User: How can a nanobody grip a site where hydrophobic side chains lie among acids and lysines? The target is a lipocalin-like domain-containing protein from Bacteroidota.

Target: MNNKIRITIFVVVLFTFSVYNVNAQTVDKDDLIKKWYLDTYKIGVEKYPPSKKEKNDYILFKKDMTFISMSEGKKESGVWMLNTNGNYIMMTDDKREKVKAYIRTLTPEVLALCFDIKEIREVEICYKSNL

Starting nanobody: QVQLVESVGGLVQPGDSLRLSCAASGPLFSISTIAWFRQVPGKEREFVSHITFKGSTKYADSVEGRFTISRDSAKRTVYLQMNTLAPEDTAAYYCAAPEPGSGGEENDREMDSWGQGTLVTVSS

A model of the two together, with the target as the first chain:
């Protein structure tokens, strides 16, 4: 029975992009090492709020290259790696399921990701940091 | 909004299976929860199941273990596989979607979009 799932917070991503990497500049992994709270979904130019179940959703990237994520009240964990050449984060959960999260924006306060998952490739998932 | 169309239901015998589909259109499908409700004439509409766009599912107690909801993004379709059908499952079945950001994915009053409904009859 496969409805619960593992990397549920990362199950659906779609490609849209704004170009953090348009000038081939590197993403520094230290800029990712913080807690990122889910803020907004963007499809094209339109923005949509998260659902009530997602009010407390976040991803915490840790210095030891592990992550913790909260998705609809369910915590999951795994390991992450940054691929600077492709501007994506490879996330592998504790069941060894892998997903690429392409970085569209990274500032000290904003992280925007597009996950390489067929169902939501068109969705840019925007997170905010308190730092 | 999401526009929703259910497949044709049917008349089946107790113990049979039937699969309903809900075809969705519109740009919000990618972030929408899709739910199934059912209504026996003369009674209130009741929640059956939902699936979020992140793949989380929920089932009413009366159908858990017998019904399975699934989602196919390539076809923009949500399915309700109904196994071990009993006469108590006879109802009009509706798919529905709440407005994004709503919290009531089991509450029919928070649904923003509805299909037209399809009748499933399990003979007694």

Expert: It has to cover the nonpolar surface while finding partners for nearby charges. Numbering each chain sequentially, binder L28, I31, F53 and P100 rest on a patch including target Y41, Y48 and I120, while binder K54 pairs with target E54 and D57. All structures and outcomes here are predictions from models, untested by experiment.

User: What does K54R do in the binder's CDR2?

Expert: It scores below the start. Lysine forms salt bridges with target E54 and D57 and a hydrogen bond to Y41; with arginine, no reliable pose emerges. Charge alone is apparently insufficient.

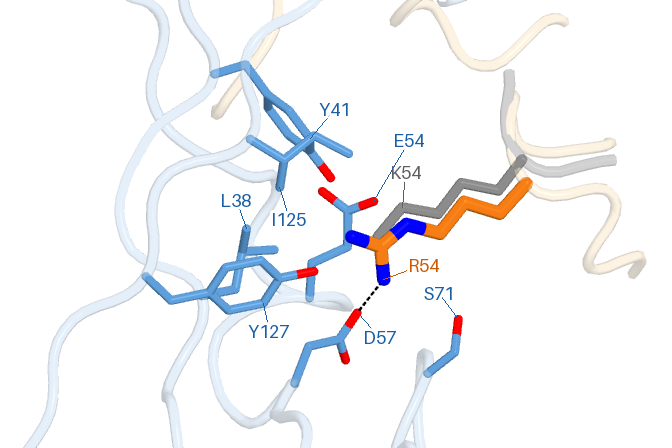
K54R near target Y41, E54 and D57, with the old side chain gray, the new orange and target residues blue. These views use one predicted model apiece and draw its polar contacts as dashes; the text counts only contacts that most of the models share.

User: And K54Y, with G101S in CDR3?

Expert: The calculation strongly disfavors the pair, and the pose is uncertain. Tyrosine cannot make lysine's salt bridges, a plausible cost, but binder G101, which grazes target P49, P50 and S51, changes too.

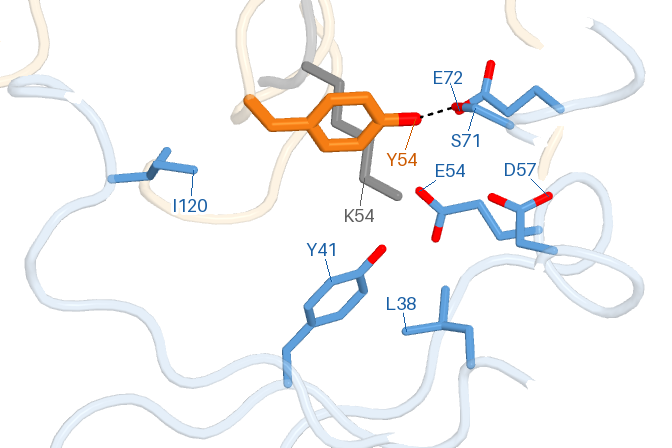
K54Y beside target Y41, E54 and D57.

User: What about G55L in CDR2?

Expert: It is predicted to be harmless but brings no gain, so the start stays. Neither residue keeps a contact with the target.

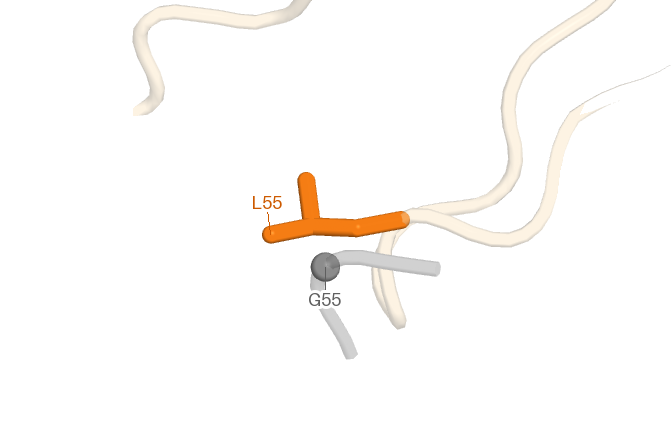
G55L, with no target residue close enough to draw.

User: And T52Y in the same loop?

Expert: The modelled interface improves, making this the best design so far. Threonine touches and hydrogen-bonds target E72; tyrosine lies against target S51, E54 and E72 and hydrogen-bonds E54. Its long, hydroxyl-tipped side chain seems suited to spanning this polar surface. Binder H50 loses its hydrogen bond to target K53, while binder E105 gains a salt bridge there and a hydrogen bond to target S51.

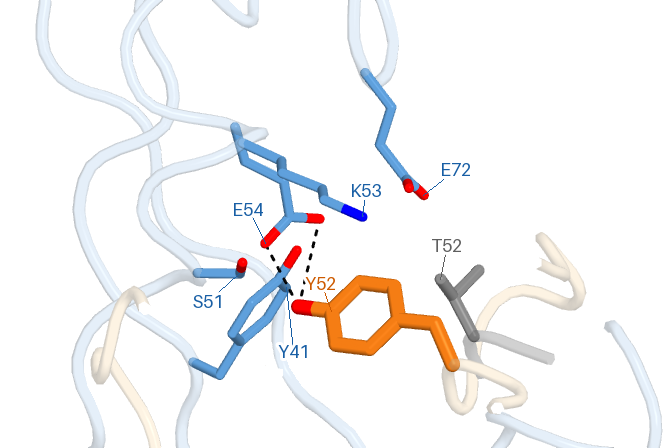
T52Y among target S51, K53, E54 and E72.

User: Keeping Y52, what does K58N in CDR2 do?

Expert: It scores level and is not kept. Neither residue steadily engages the target. Elsewhere, binder K54 gains packing against target E54 and binder E105 loses its salt bridge.

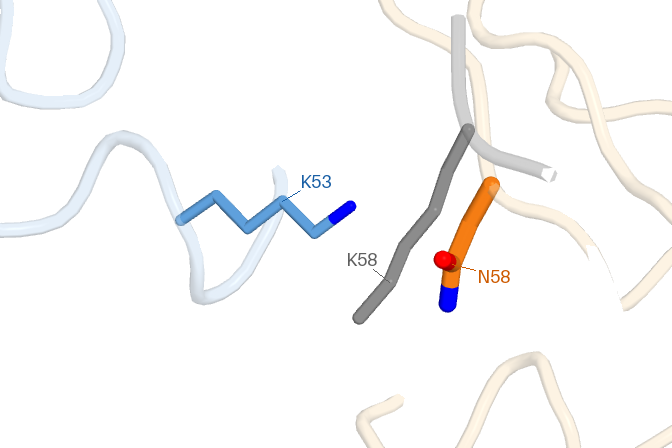
K58N near target K53.

User: How does Y52R fare?

Expert: It scores far below the best design so far and cannot be placed reliably. Arginine might seem to suit target E54 and E72, but its charge apparently cannot replace tyrosine's fit.

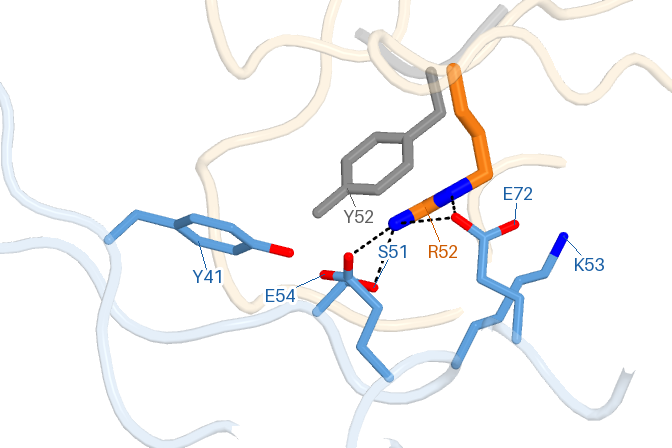
Y52R beside target S51, K53, E54 and E72.

User: What about P100N in CDR3?

Expert: This is expected to hurt badly. Proline rests against target Y48, whereas the asparagine design has no dependable pose. Losing a nonpolar ring, a backbone restraint or both may be responsible.

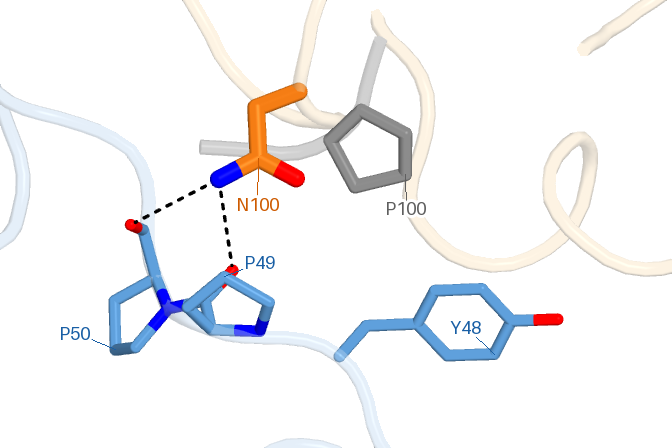
P100N near target Y48, P49 and P50.

User: And S30N in CDR1, together with Y52T?

Expert: The modelled interface deteriorates sharply, leaving the pose unresolved. Binder S30 touches and hydrogen-bonds target E122, and binder Y52 hydrogen-bonds target E54, so either substitution could be costly.

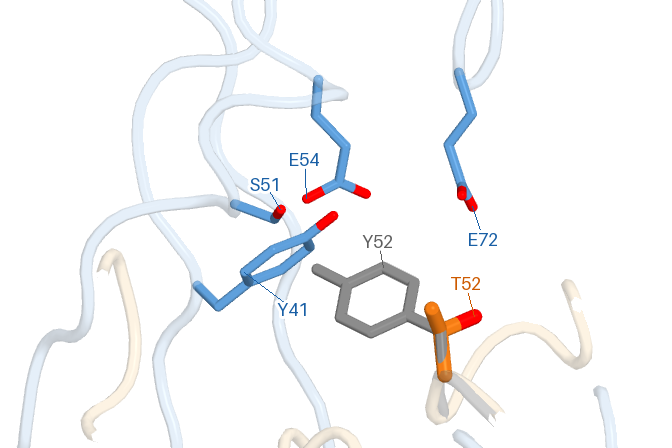
Y52T laid onto the earlier design's pose, near target S51, E54 and E72.

User: What does Y52D do?

Expert: It is predicted to be very harmful, with no trustworthy pose. Aspartate lacks tyrosine's reach and probably puts negative charge near target E54 and E72.

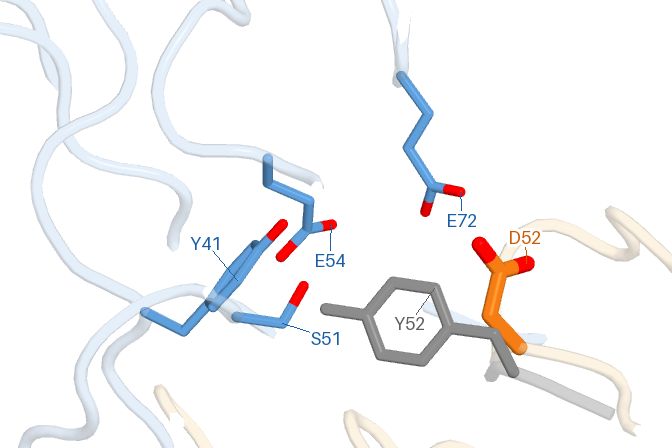
Y52D beside target S51, E54 and E72.

User: And Y52H?

Expert: It is strongly disfavored by the calculation, and its placement is unclear. Histidine is aromatic but shorter, so it may be unable to reproduce tyrosine's packing and bond to target E54.

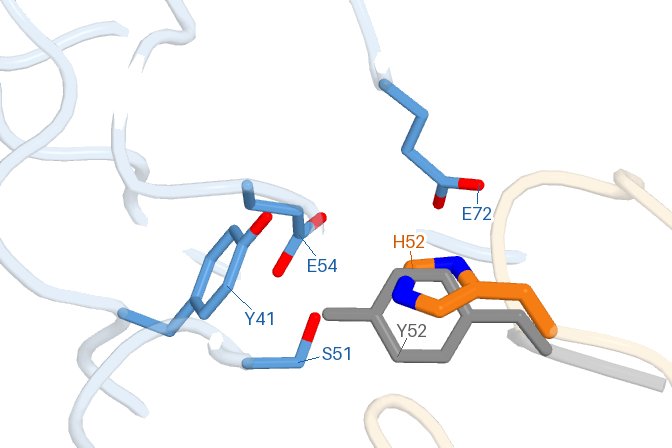
Y52H near target Y41, S51, E54 and E72.

User: How about S102F in CDR3?

Expert: It scores about the same and is left behind. Serine skims target S51 and K52, and phenylalanine only skims K52, so the ring apparently finds little to cover.

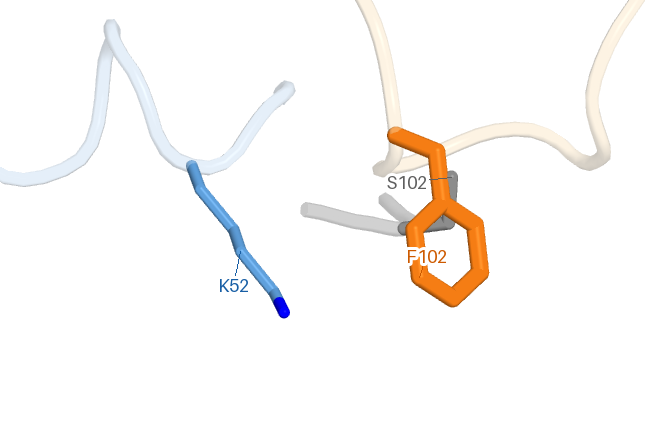
S102F beside target K52.

User: What about P27K in CDR1 with D108Y in CDR3?

Expert: Together they are predicted to be helpful, and both carry forward. Proline only brushes target I43; lysine packs against it and forms a salt bridge with target E46, as suits a hydrocarbon stem with a charged tip. Binder position 108 has no lasting contact either way, but neither substitution is isolated. Binder S30 loses its packing on target E122, and binder E105 its bond to target S51.

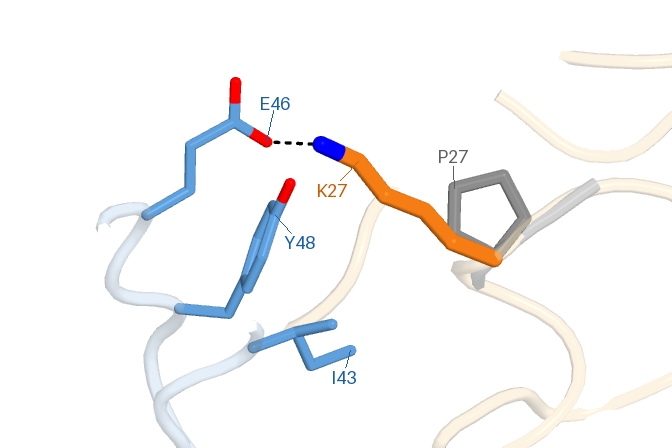
P27K near target I43, E46 and Y48, with the old binder laid onto the new pose.

User: And F53L in CDR2?

Expert: This scores far below the best design so far. Phenylalanine's packing against target Y41 and I120 disappears, and binder residues 53 to 55 instead make backbone hydrogen bonds to target E72. Binder K27 loses its new contacts and binder Y52 its hydrogen bond, suggesting that the ring helps position the wider interface.

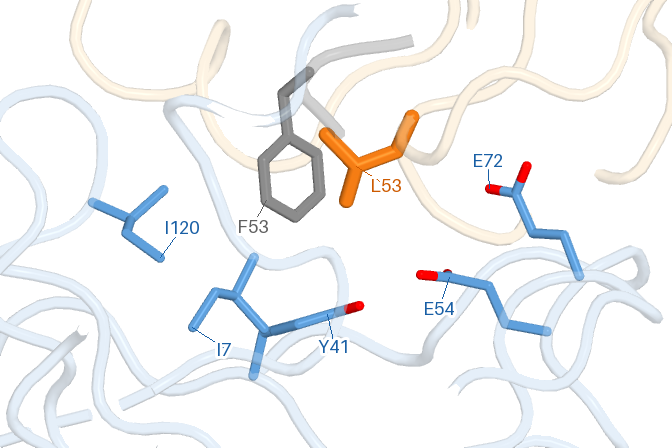
F53L among target Y41, E72 and I120.

User: What do S30A and S102G do together?

Expert: The calculation is indifferent, and neither is kept. Binder position 30 trades a hydrogen bond to the backbone of target E119 for glancing contacts, so that bond looks dispensable. Binder position 102 still just grazes target K52.

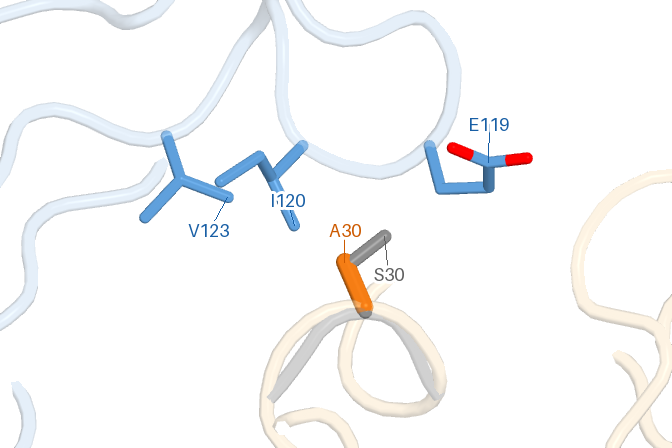
S30A near target E119, I120 and V123.

User: And E99P in CDR3?

Expert: It scores above the best design so far and is kept. Neither residue holds a target contact, while binder K27 swaps its salt bridge to target E46 for a hydrogen bond to target Y48. These contacts do not clearly explain the gain; proline may restrain the loop.

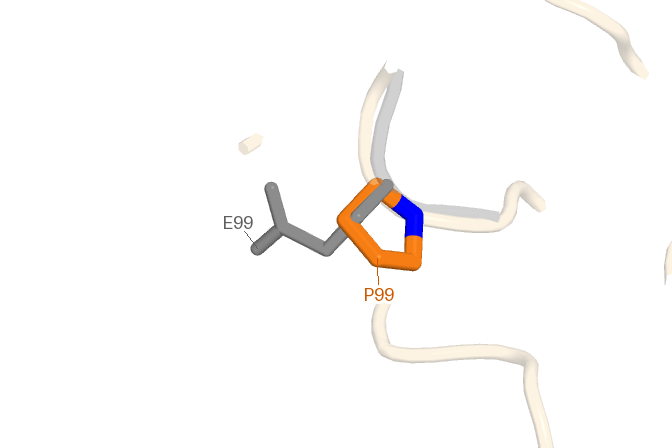
E99P, with no target residue near enough to show.

User: What does Y52T alone do in this design?

Expert: The modelled interface deteriorates greatly. Threonine touches and hydrogen-bonds target E72 but gives up tyrosine's contacts with target S51, K53 and E54. New hydrogen bonds from binder H50 to target K53, and between the backbones of binder S102 and target K52, apparently cannot compensate.

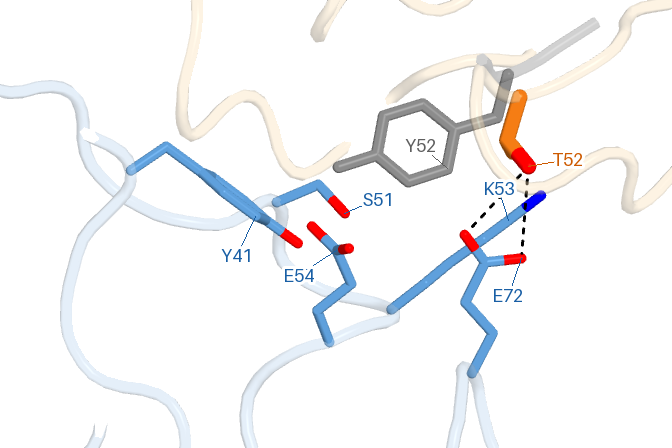
Y52T among target S51, K53, E54 and E72.

User: And F53Y?

Expert: It is expected to hurt a great deal. The ring still meets target Y41 and gains hydrogen bonds to target Y41 and E54, but leaves target I120. Binder H50 gains a bond to target K53, while binder K27 loses its hydrogen bond and binder E105 its salt bridge. Accommodating the hydroxyl may pull the ring from its nonpolar seat.

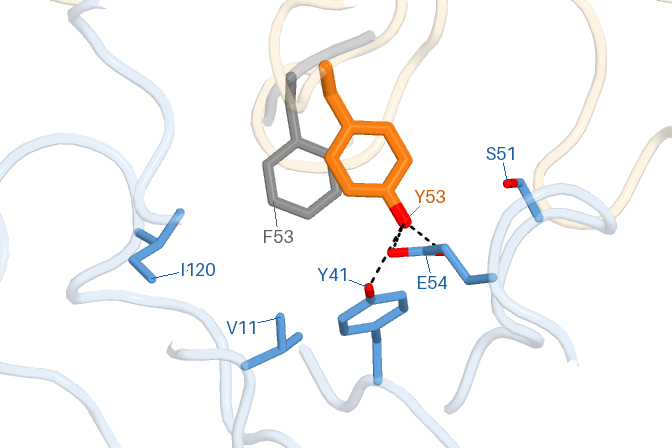
F53Y near target Y41, E54 and I120.

User: Which design is best overall?

Expert: The one carrying P27K, T52Y, E99P and D108Y, which scores far above the start and has a confidently predicted interface.

Final nanobody: QVQLVESVGGLVQPGDSLRLSCAASGKLFSISTIAWFRQVPGKEREFVSHIYFKGSTKYADSVEGRFTISRDSAKRTVYLQMNTLAPEDTAAYYCAAPPPGSGGEENYREMDSWGQGTLVTVSS

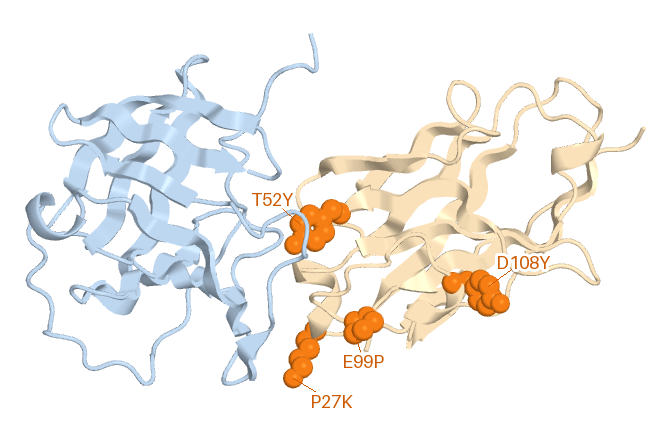
The final complex, with the target pale blue, the binder pale orange and side chains differing from the start as orange spheres.

User: So what does this target want from a binder?

Expert: The predictions favor a precise CDR2 trio: tyrosine at 52 across target S51, K53, E54 and E72; phenylalanine at 53 against target Y41 and I120; and lysine at 54 paired with target E54 and D57. Nonpolar binder L28, I31 and P100 cover the surface around target Y48, though only P100 is varied here. Binder P99 is also favored, as are K27 and Y108 jointly.

They disfavor threonine, histidine or charged residues at binder 52, asparagine at 100, and even conservative changes such as F53Y, F53L and K54R. Extra bulk at 55 or 102 offers no predicted benefit, and added hydrogen bonds do not appear to repay lost aromatic packing.